# Shaping a minibinder against ScpB

A tyrosine sits amid leucines, alanines and phenylalanines on ScpB, a subunit of the bacterial SMC-Scp complex. Our starting design, a minibinder of 86 residues, lays its first helix across this greasy patch.

Target sequence: MKGKEMSETDELKPIVETLLFASGEPLTLERIRQLFPQDDMPTLAHLHKTIKALQHDYSGRPLELKELATGFCFQTKTAYAAWIAKLWEEKPPRFSRALLETLALIAYRQPITRAEIEDIRGVAVSPTIVKNLLEREWIHIIGHKELPGRPALFATTKRFLEHFNLKDLTELPALPQIEQNSAQTEQKEEKVEEIAKNP

Starting binder: SAIRRRLILSAAKLAFFKLIVRDRRRRNPHKGNPSEADAKLDEAAELVTRLARAMEEGDEDDAEALIRQLEEAVDELLEELEEIAE

In silico complex, binder last:
């Protein structure tokens, strides 16, 4: 197997490269693996090694192979974004004040209920805003609190992360004074553990 | 308690504004004035630091003045993001 793995790595790389170019969306390693015949499936470890080799091959090119929350994709490097912008001349999407505040609180205080968002904002959260975020699949319900009414707990999704070109939540910009605010980090970890116990 | 909630909201908005600015620069680096936005974000972050200190010291008058300044700075940033998007 290992001798065949070395030979298969040489063939694997151009196949994986071709699949990533031809895809219209990010691909996970498992999705790529499943495209192979059942008796010729590469291991996930072999695919990860192949991805690293491809990333290295593109280090000097105007393209990069990037890992997002939804998988791997080729994209143009930011150094050339001004040229790409000339091609499309697109306007960025609009953010209402209420939508931005609601989404920011979910992104940075998740898992969080509607009532907790309203409490921090000092005003009611429009049902239209929550519905919009759910329909965009930027947020989802990951559980419920053990309180009367069992209110839903909201969190951001992989589609939210993909929209902002992120691999995971650690790539979000830090809250101001993260190091001076060690208690907030501990509270977030405690909330995650609490949800895991009572999904 | 009221000042703490306003600070939590402002801090979350500032960090999220950083994300939006970063994303917009990634998509179109020549749109807007990036050095002006960075300066305003830095100024707002300094207000968060000063506010946290005022709250620790129990200086309620200073904390109320600082939270109002922070909220005004955050609102100014939001208007700039909406103007760019529109």
């Amino acid at each position: 197997m290992k001798g065949k793995e070395m030979s298969e790595t040489d063939e694997l790389k151009p196949i994986v490269e071709t699949l990533l170019f031809a895809s219209g969306e990010p691909l996970t390693l498992e999705r790529i693996r499943q495209l192979f015949p059942q008796d010729d499936m590469p291991t996930l470890a072999h695919l990860h090694k192949t991805i690293k080799a491809l990333q290295h091959d593109y280090s000097g090119r105007p393209l990069e192979l990037k890992e997002l929350a939804t998988g791997f994709c080729f994209q143009t490097k930011t150094a050339y974004a001004a040229w790409i912008a000339k091609l499309w001349e697109e306007k960025p999407p609009r953010f209402s004040r209420a939508l931005l505040e609601t989404l920011a609180l979910i992104a940075y205080r998740q898992p969080i209920t509607r009532a907790e968002i309203e409490d921090i904002r000092g005003v009611a959260v429009s049902p239209t805003i929550v519905k919009n975020l759910l329909e965009r699949e930027w947020i989802h319900i990951i559980g419920h609190k053990e309180l009367p009414g069992r209110p839903a707990l909201f969190a951001t999704t992989k589609r939210f992360l993909e929209h902002f070109n992120l691999k995971d939540l650690t790539e979000l910009p830090a809250l101001p004074q993260i190091e001076q605010n060690s208690a907030q980090t501990e509270q977030k970890e405690e909330k995650v553990e609490e949800i895991a116990k009572n999904p | 308690s009221a000042i703490r909630r306003r600070l939590i909201l402002s801090a979350a908005k500032l960090a999220f504004f950083k994300l939006i600015v970063r994303d917009r620069r990634r998509r179109n680096p020549h749109k807007g004035n990036p050095s002006e936005a960075d300066a305003k974000l830095d100024e707002a972050a300094e207000l968060v630091t000063r506010l946290a200190r005022a709250m620790e010291e129990g200086d309620e008058d200073d904390a109320e003045a600082l939270i109002r300044q922070l909220e005004e700075a955050v609102d100014e940033l939001l208007e700039e993001l909406e103007e760019i998007a529109e």

That tyrosine is the target's Y108. Every structure and binding effect here is predicted by computer, not measured in a lab. Each variant is compared with the template, the best design up to that point.

## 1. Positions 18 and 78

Q: Binder K18 rests against target P173, and binder L78 against target R97. Is predicted binding lost with K to M at position 18 and L to G at position 78?

A: Yes, it declines sharply, so the template stays. M18 still meets target P173, but G78 has no lasting contact, and binder F16 loses target L100. Glycine removes a side chain and can loosen a helix, making it the likelier culprit, though the pairing leaves that open.

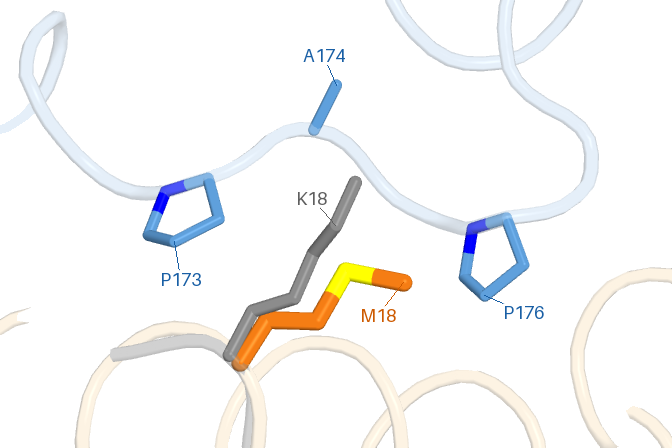
K to M at position 18 near target P173, A174 and P176, with the old side chain gray, the new one orange and target residues blue. In every panel, a dashed line is a polar contact in that particular model; only those that persist from model to model count as bonds in the text.

## 2. Positions 20 and 24

Q: Binder I20 touches target F95 and L100, and binder R24 touches target P92. With I to V at position 20 and R to F at position 24, does the modelled binder hold on any differently?

A: Not really; the prediction is much as before, and the template stays. The shorter V20 only grazes target F164, while F24 keeps target P92. Neither original side chain seems indispensable.

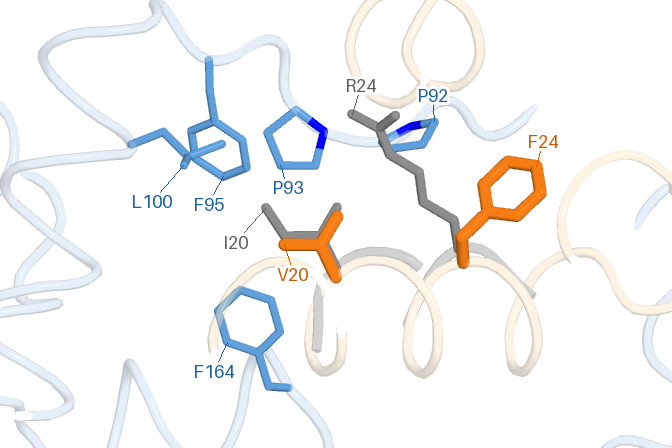
I to V at position 20 and R to F at position 24, with target P92, F95, L100 and F164.

## 3. Positions 45 and 78

Q: Binder A45 makes no lasting contact, while binder L78 meets target R97. Do A to G at position 45 and L to M at position 78 strengthen, weaken or preserve predicted binding?

A: They preserve it, by this estimate, and are not kept. G45 remains out of contact, and M78 reaches target R97 and L100. A sizeable nonpolar side chain may be all position 78 needs.

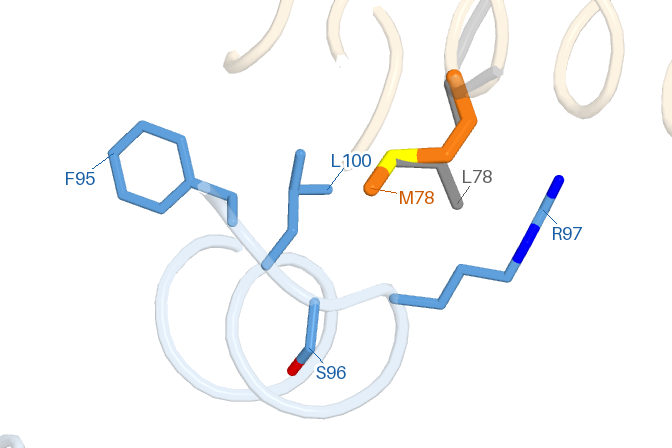
L to M at position 78, with target F95, R97 and L100.

## 4. Positions 9 and 79

Q: Binder L9 nestles against target E101, L105 and R121, and binder E79 brushes target R97. Weaker or stronger in the model: L to F at position 9 with E to A at position 79?

A: Neither, so the template stands. F9 keeps the leucine's partners and adds target I120, and A79 still brushes target R97. There seems to be room for a ring, though binder A12 and L19 give up some contact.

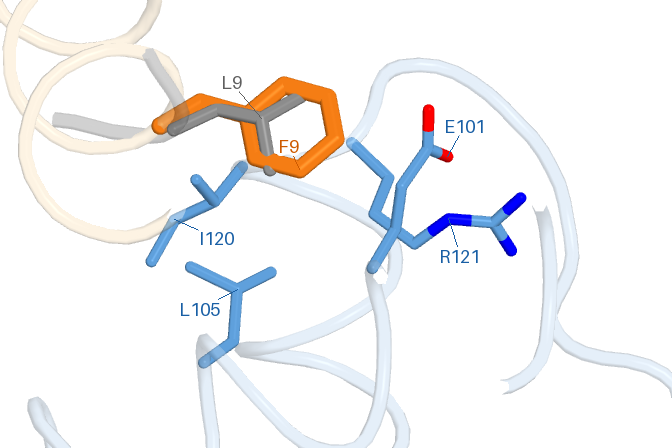
L to F at position 9, with target E101, L105, I120 and R121.

## 5. Positions 28 and 29

Q: In the binder's loop, N28 touches target A85, and P29 touches target A81 and A82. Are N to G at position 28 and P to W at position 29 a predicted help, a hindrance, or neither?

A: A help, and this variant becomes the template. G28 only skims the old site, while W29 lies along target E90, K91, P92 and P93. Prolines make good partners for an aromatic ring, and glycine may let the loop turn toward them, but the two effects can't be separated. Binder F17 and L78 lose their hold on target L100 and R97, respectively.

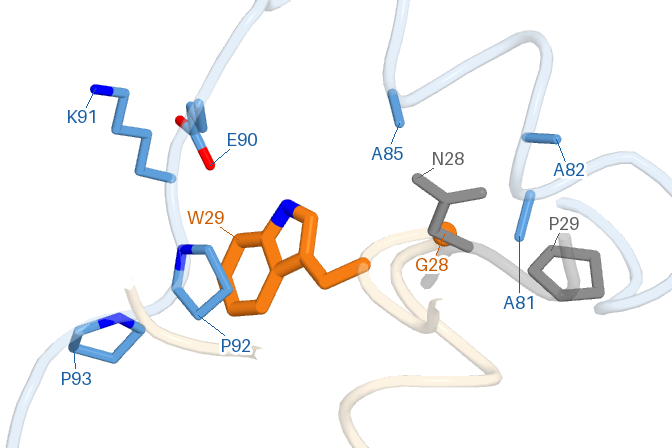
N to G at position 28 and P to W at position 29, the old binder overlaid on the new pose, with target A81, A82, A85 and E90 through P93.

## 6. Positions 84 and 85

Q: Binder I84 grazes target P92, and binder A85 grazes target P92 and R94. Do I to F at position 84 and A to R at position 85 give a poorer predicted binder than the template?

A: No, an equivalent one, which is set aside. F84 settles against target P92, and R85 against target R94. Repulsion between the arginines may offset the added contact.

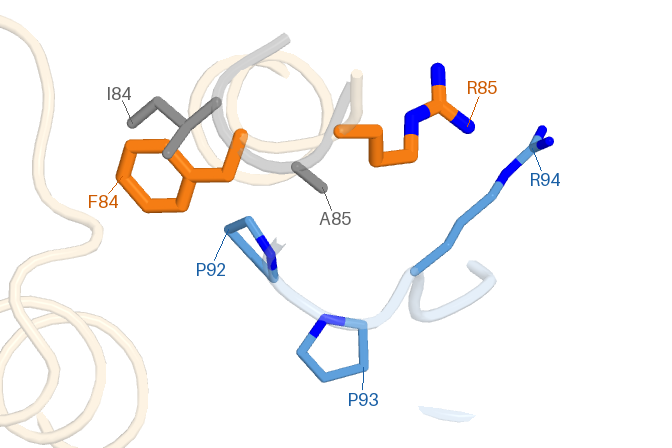
I to F at position 84 and A to R at position 85, with target P92, P93 and R94.

## 7. Positions 15 and 16

Q: Binder A15 touches target Y108 and L175, and binder F16 sits among target L100, L103, A104, Y108, F160 and F164. Is predicted binding lost with A to E at position 15 and F to Y at position 16?

A: Yes, it declines, and the template stays. E15 keeps the alanine's neighbours, but Y16 retains only target L100 and A104. Both mutations bring polar groups into greasy surroundings, so either could be responsible.

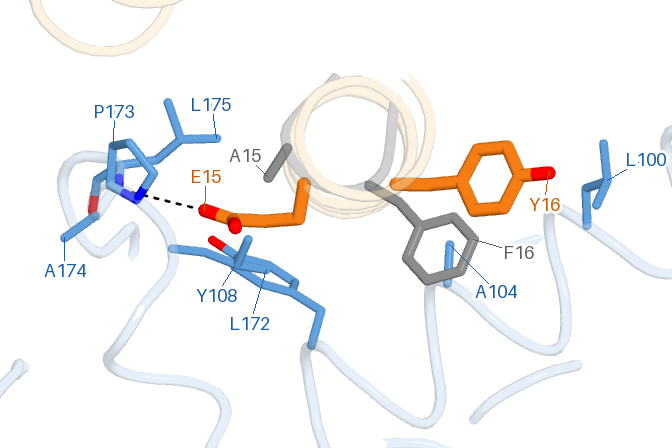
A to E at position 15 and F to Y at position 16, with target L100, A104, Y108 and L175.

## 8. Positions 5 and 25

Q: Binder R5 leans on target D119 and I120, and binder R25 skims target T78 and A81. With R to S at position 5 and R to L at position 25, does the modelled grip change?

A: Not really, and neither mutation is kept. S5 still touches target I120, and L25 skims the same residues as before. These arginines at the edge of the interface appear to contribute little.

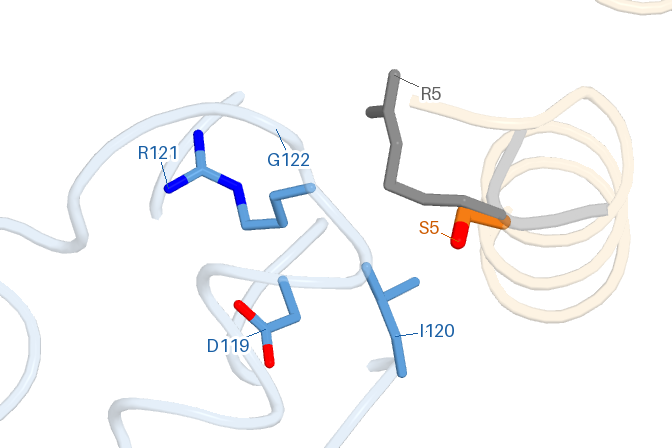
R to S at position 5, with target D119, I120 and R121.

## 9. Positions 15 and 16

Q: Binder A15 meets target Y108 and L175, and binder F16 fills the greasy pocket alongside. Do A to G at position 15 and F to M at position 16 strengthen, weaken or preserve predicted binding?

A: They preserve it, by this estimate, leaving the template in place. G15 makes a backbone hydrogen bond to target Y108, and M16 touches target L103 and A104. Methionine reaches less of the pocket, but its nonpolar character may suffice.

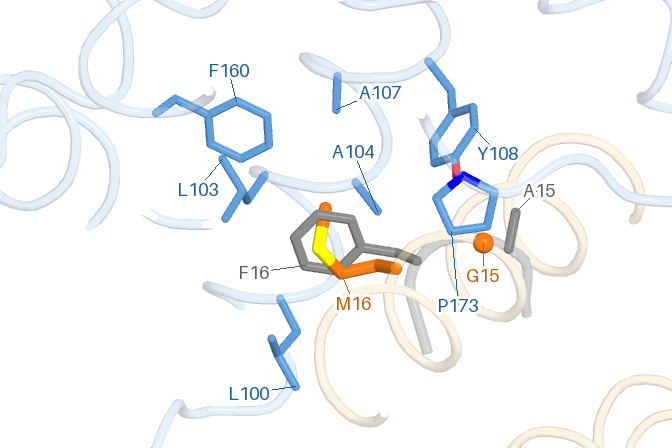
A to G at position 15 and F to M at position 16, with target L103, A104 and Y108.

## 10. Positions 16 and 26

Q: Binder F16 occupies the pocket, while binder R26 touches target N165 and hydrogen-bonds to the backbone of target H163. Weaker or stronger in the model: F to H at position 16 with R to N at position 26?

A: Much weaker, so the template stays. The binder shifts: H16 ends up against target R97 and L100, and N26 loses the hydrogen bond. A polar ring probably suits the pocket poorly, though the lost bond may also matter.

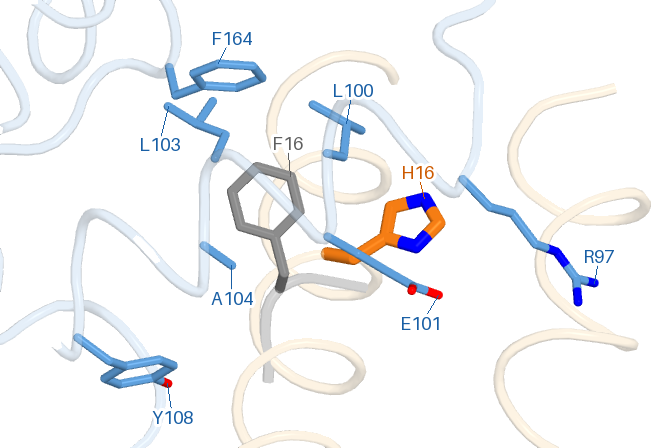
F to H at position 16, with target R97, L100, L103, Y108 and F164.

## 11. Positions 13 and 27

Q: Binder K13 forms a salt bridge with target E101, and binder R27 hydrogen-bonds to the backbone of target H163. Are K to Q at position 13 and R to K at position 27 a predicted help, a hindrance, or neither?

A: Neither, really, and the template is unchanged. Q13 still touches target E101, but both the salt bridge and the hydrogen bond go. Perhaps water competes well enough for these groups that the bonds are worth little.

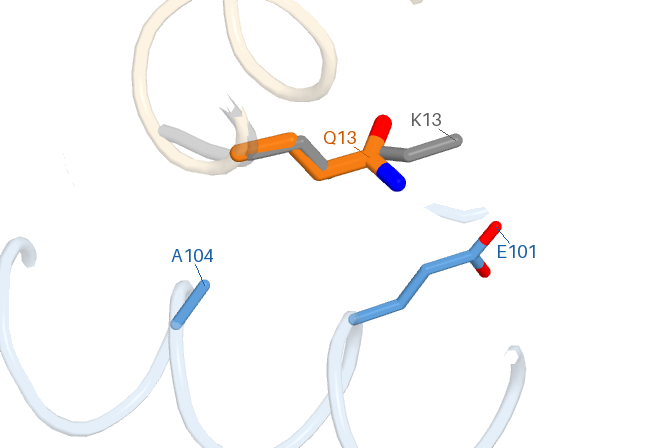
K to Q at position 13, with target E101 and A104.

## 12. Positions 16 and 86

Q: Binder F16 spans the pocket from target L100 to F164, and binder E86 forms a salt bridge with target R94. Do F to L at position 16 and E to Q at position 86 give a poorer predicted binder?

A: No, an equivalent one, so the template remains. L16 keeps target L100, L103 and A104, while Q86 only grazes target R94. As with methionine, being nonpolar seems to count for more than being aromatic.

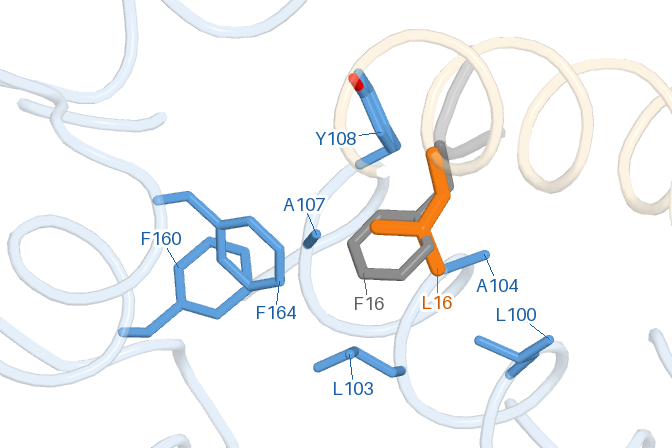
F to L at position 16, with target L100, L103, A104, Y108 and F164.

## 13. Positions 9 and 14

Q: Binder L9 contacts target E101, L105 and R121, and binder L14 brushes target P176. Is predicted binding lost with L to T at position 9 and L to Q at position 14?

A: Yes, it declines, and the variant is dropped. T9 touches target L105 and I120 but loses E101 and R121, and binder K13 loses its salt bridge. Q14 still brushes target P176. Since phenylalanine is tolerated at position 9, threonine may be too small or polar, though Q14 could share the blame.

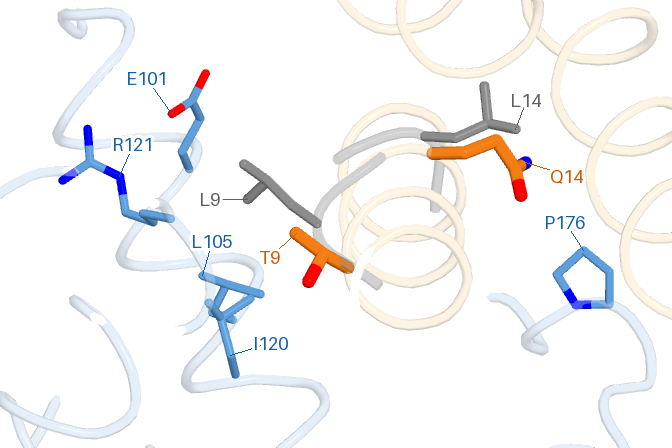
L to T at position 9 and L to Q at position 14, with target E101, L105, I120, R121 and P176.

## 14. Positions 17 and 82

Q: Binder F17 has no lasting contact in this template, and binder E82 forms a salt bridge with target R97. With F to L at position 17 and E to N at position 82, does the modelled binder hold on any differently?

A: Yes, it is predicted to hold on better, and it becomes the template. L17 reaches target L100, while N82 trades the salt bridge for contact with target R94 and a hydrogen bond to the backbone of target F95. A closer nonpolar fit, the short amide's grip on the loop, or both could explain the gain.

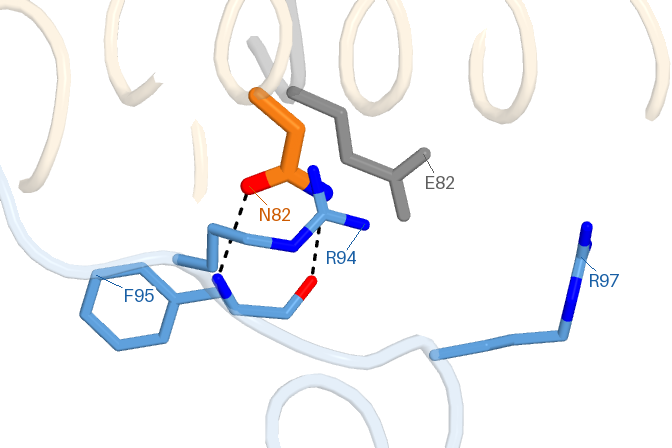
E to N at position 82, with target R94, F95 and R97.

## 15. Positions 15 and 20

Q: Binder A15 sits against target Y108 and L175, and binder I20 against target F95. Do A to L at position 15 and I to E at position 20 strengthen, weaken or preserve predicted binding?

A: They weaken it, by this estimate, and are not kept. L15 keeps target Y108 but swaps L175 for P173, and E20 only grazes target F95 and F164. Leucine may crowd a spot where alanine and glycine fit, or glutamate's charge may be unwelcome beside the rings.

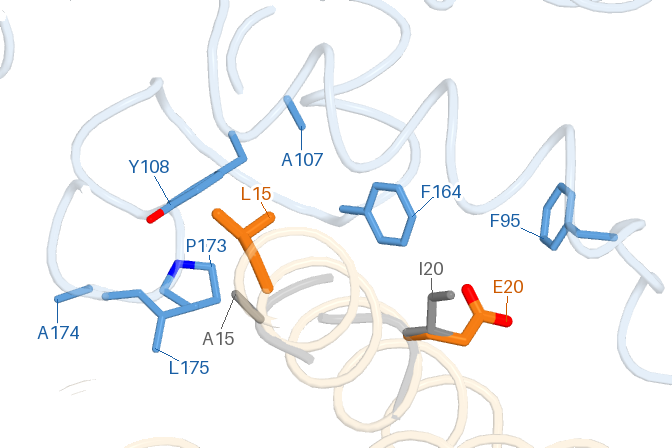
A to L at position 15 and I to E at position 20, with target F95, Y108, F164, P173 and L175.

## 16. Positions 5 and 25

Q: Binder R5 now touches target I120 and hydrogen-bonds to the backbone of target I120 and R121, while binder R25 skims target T78 and A81. Weaker or stronger in the model: R to E at position 5 with R to Q at position 25?

A: Neither, and the template stays. E5 loses the hydrogen bonds but keeps target I120, and Q25 skims the same spot. Tolerating a reversed charge suggests that position 5 is permissive.

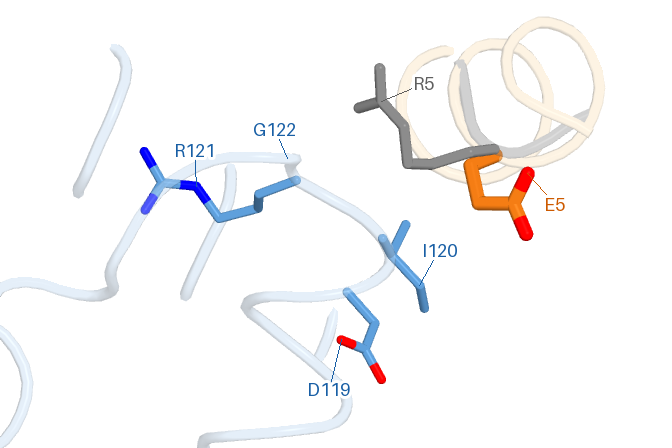
R to E at position 5, with target D119, I120 and R121.

## What ScpB wants from a binder

The best design is variant 14, which carries G28, W29, L17 and N82. It is predicted to bind far better than the start, with a confidently modelled interface.

Final binder: SAIRRRLILSAAKLAFLKLIVRDRRRRGWHKGNPSEADAKLDEAAELVTRLARAMEEGDEDDAEALIRQLEEAVDELLEELNEIAE

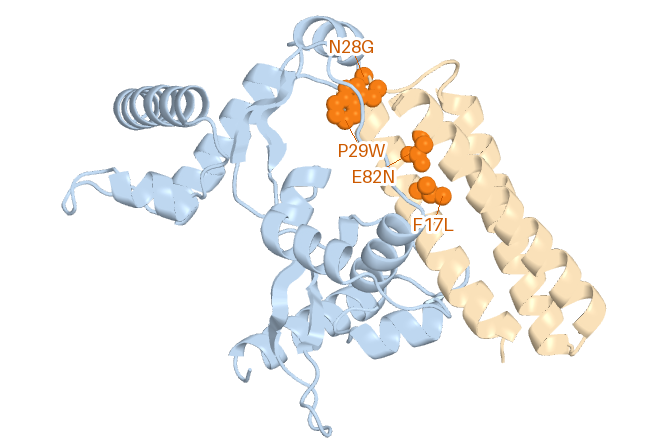
The final complex, with the target pale blue, the binder pale orange and the side chains that differ from the start as orange spheres.

The predictions favor a nonpolar core along the binder's first helix. Position 16 takes phenylalanine, leucine or methionine in the pocket beside target Y108. Position 15 does best small, position 9 large and hydrophobic, and position 20 nonpolar. On the third helix, leucine or methionine suits position 78, near target R97.

Both predicted gains involve the target's stretch from E90 to L100. One pairs binder G28 with W29, whose ring meets the target's prolines. The other pairs binder L17, against target L100, with N82, bonded to the target's backbone. Charge at binder positions 5, 13, 25 and 86 seems to matter little.

Because mutations come in pairs, the warnings are inferences. The predictions argue against polar rings at binder position 16, bulk or charge at 15, a small polar residue at 9, an acid at 20 and glycine at 78.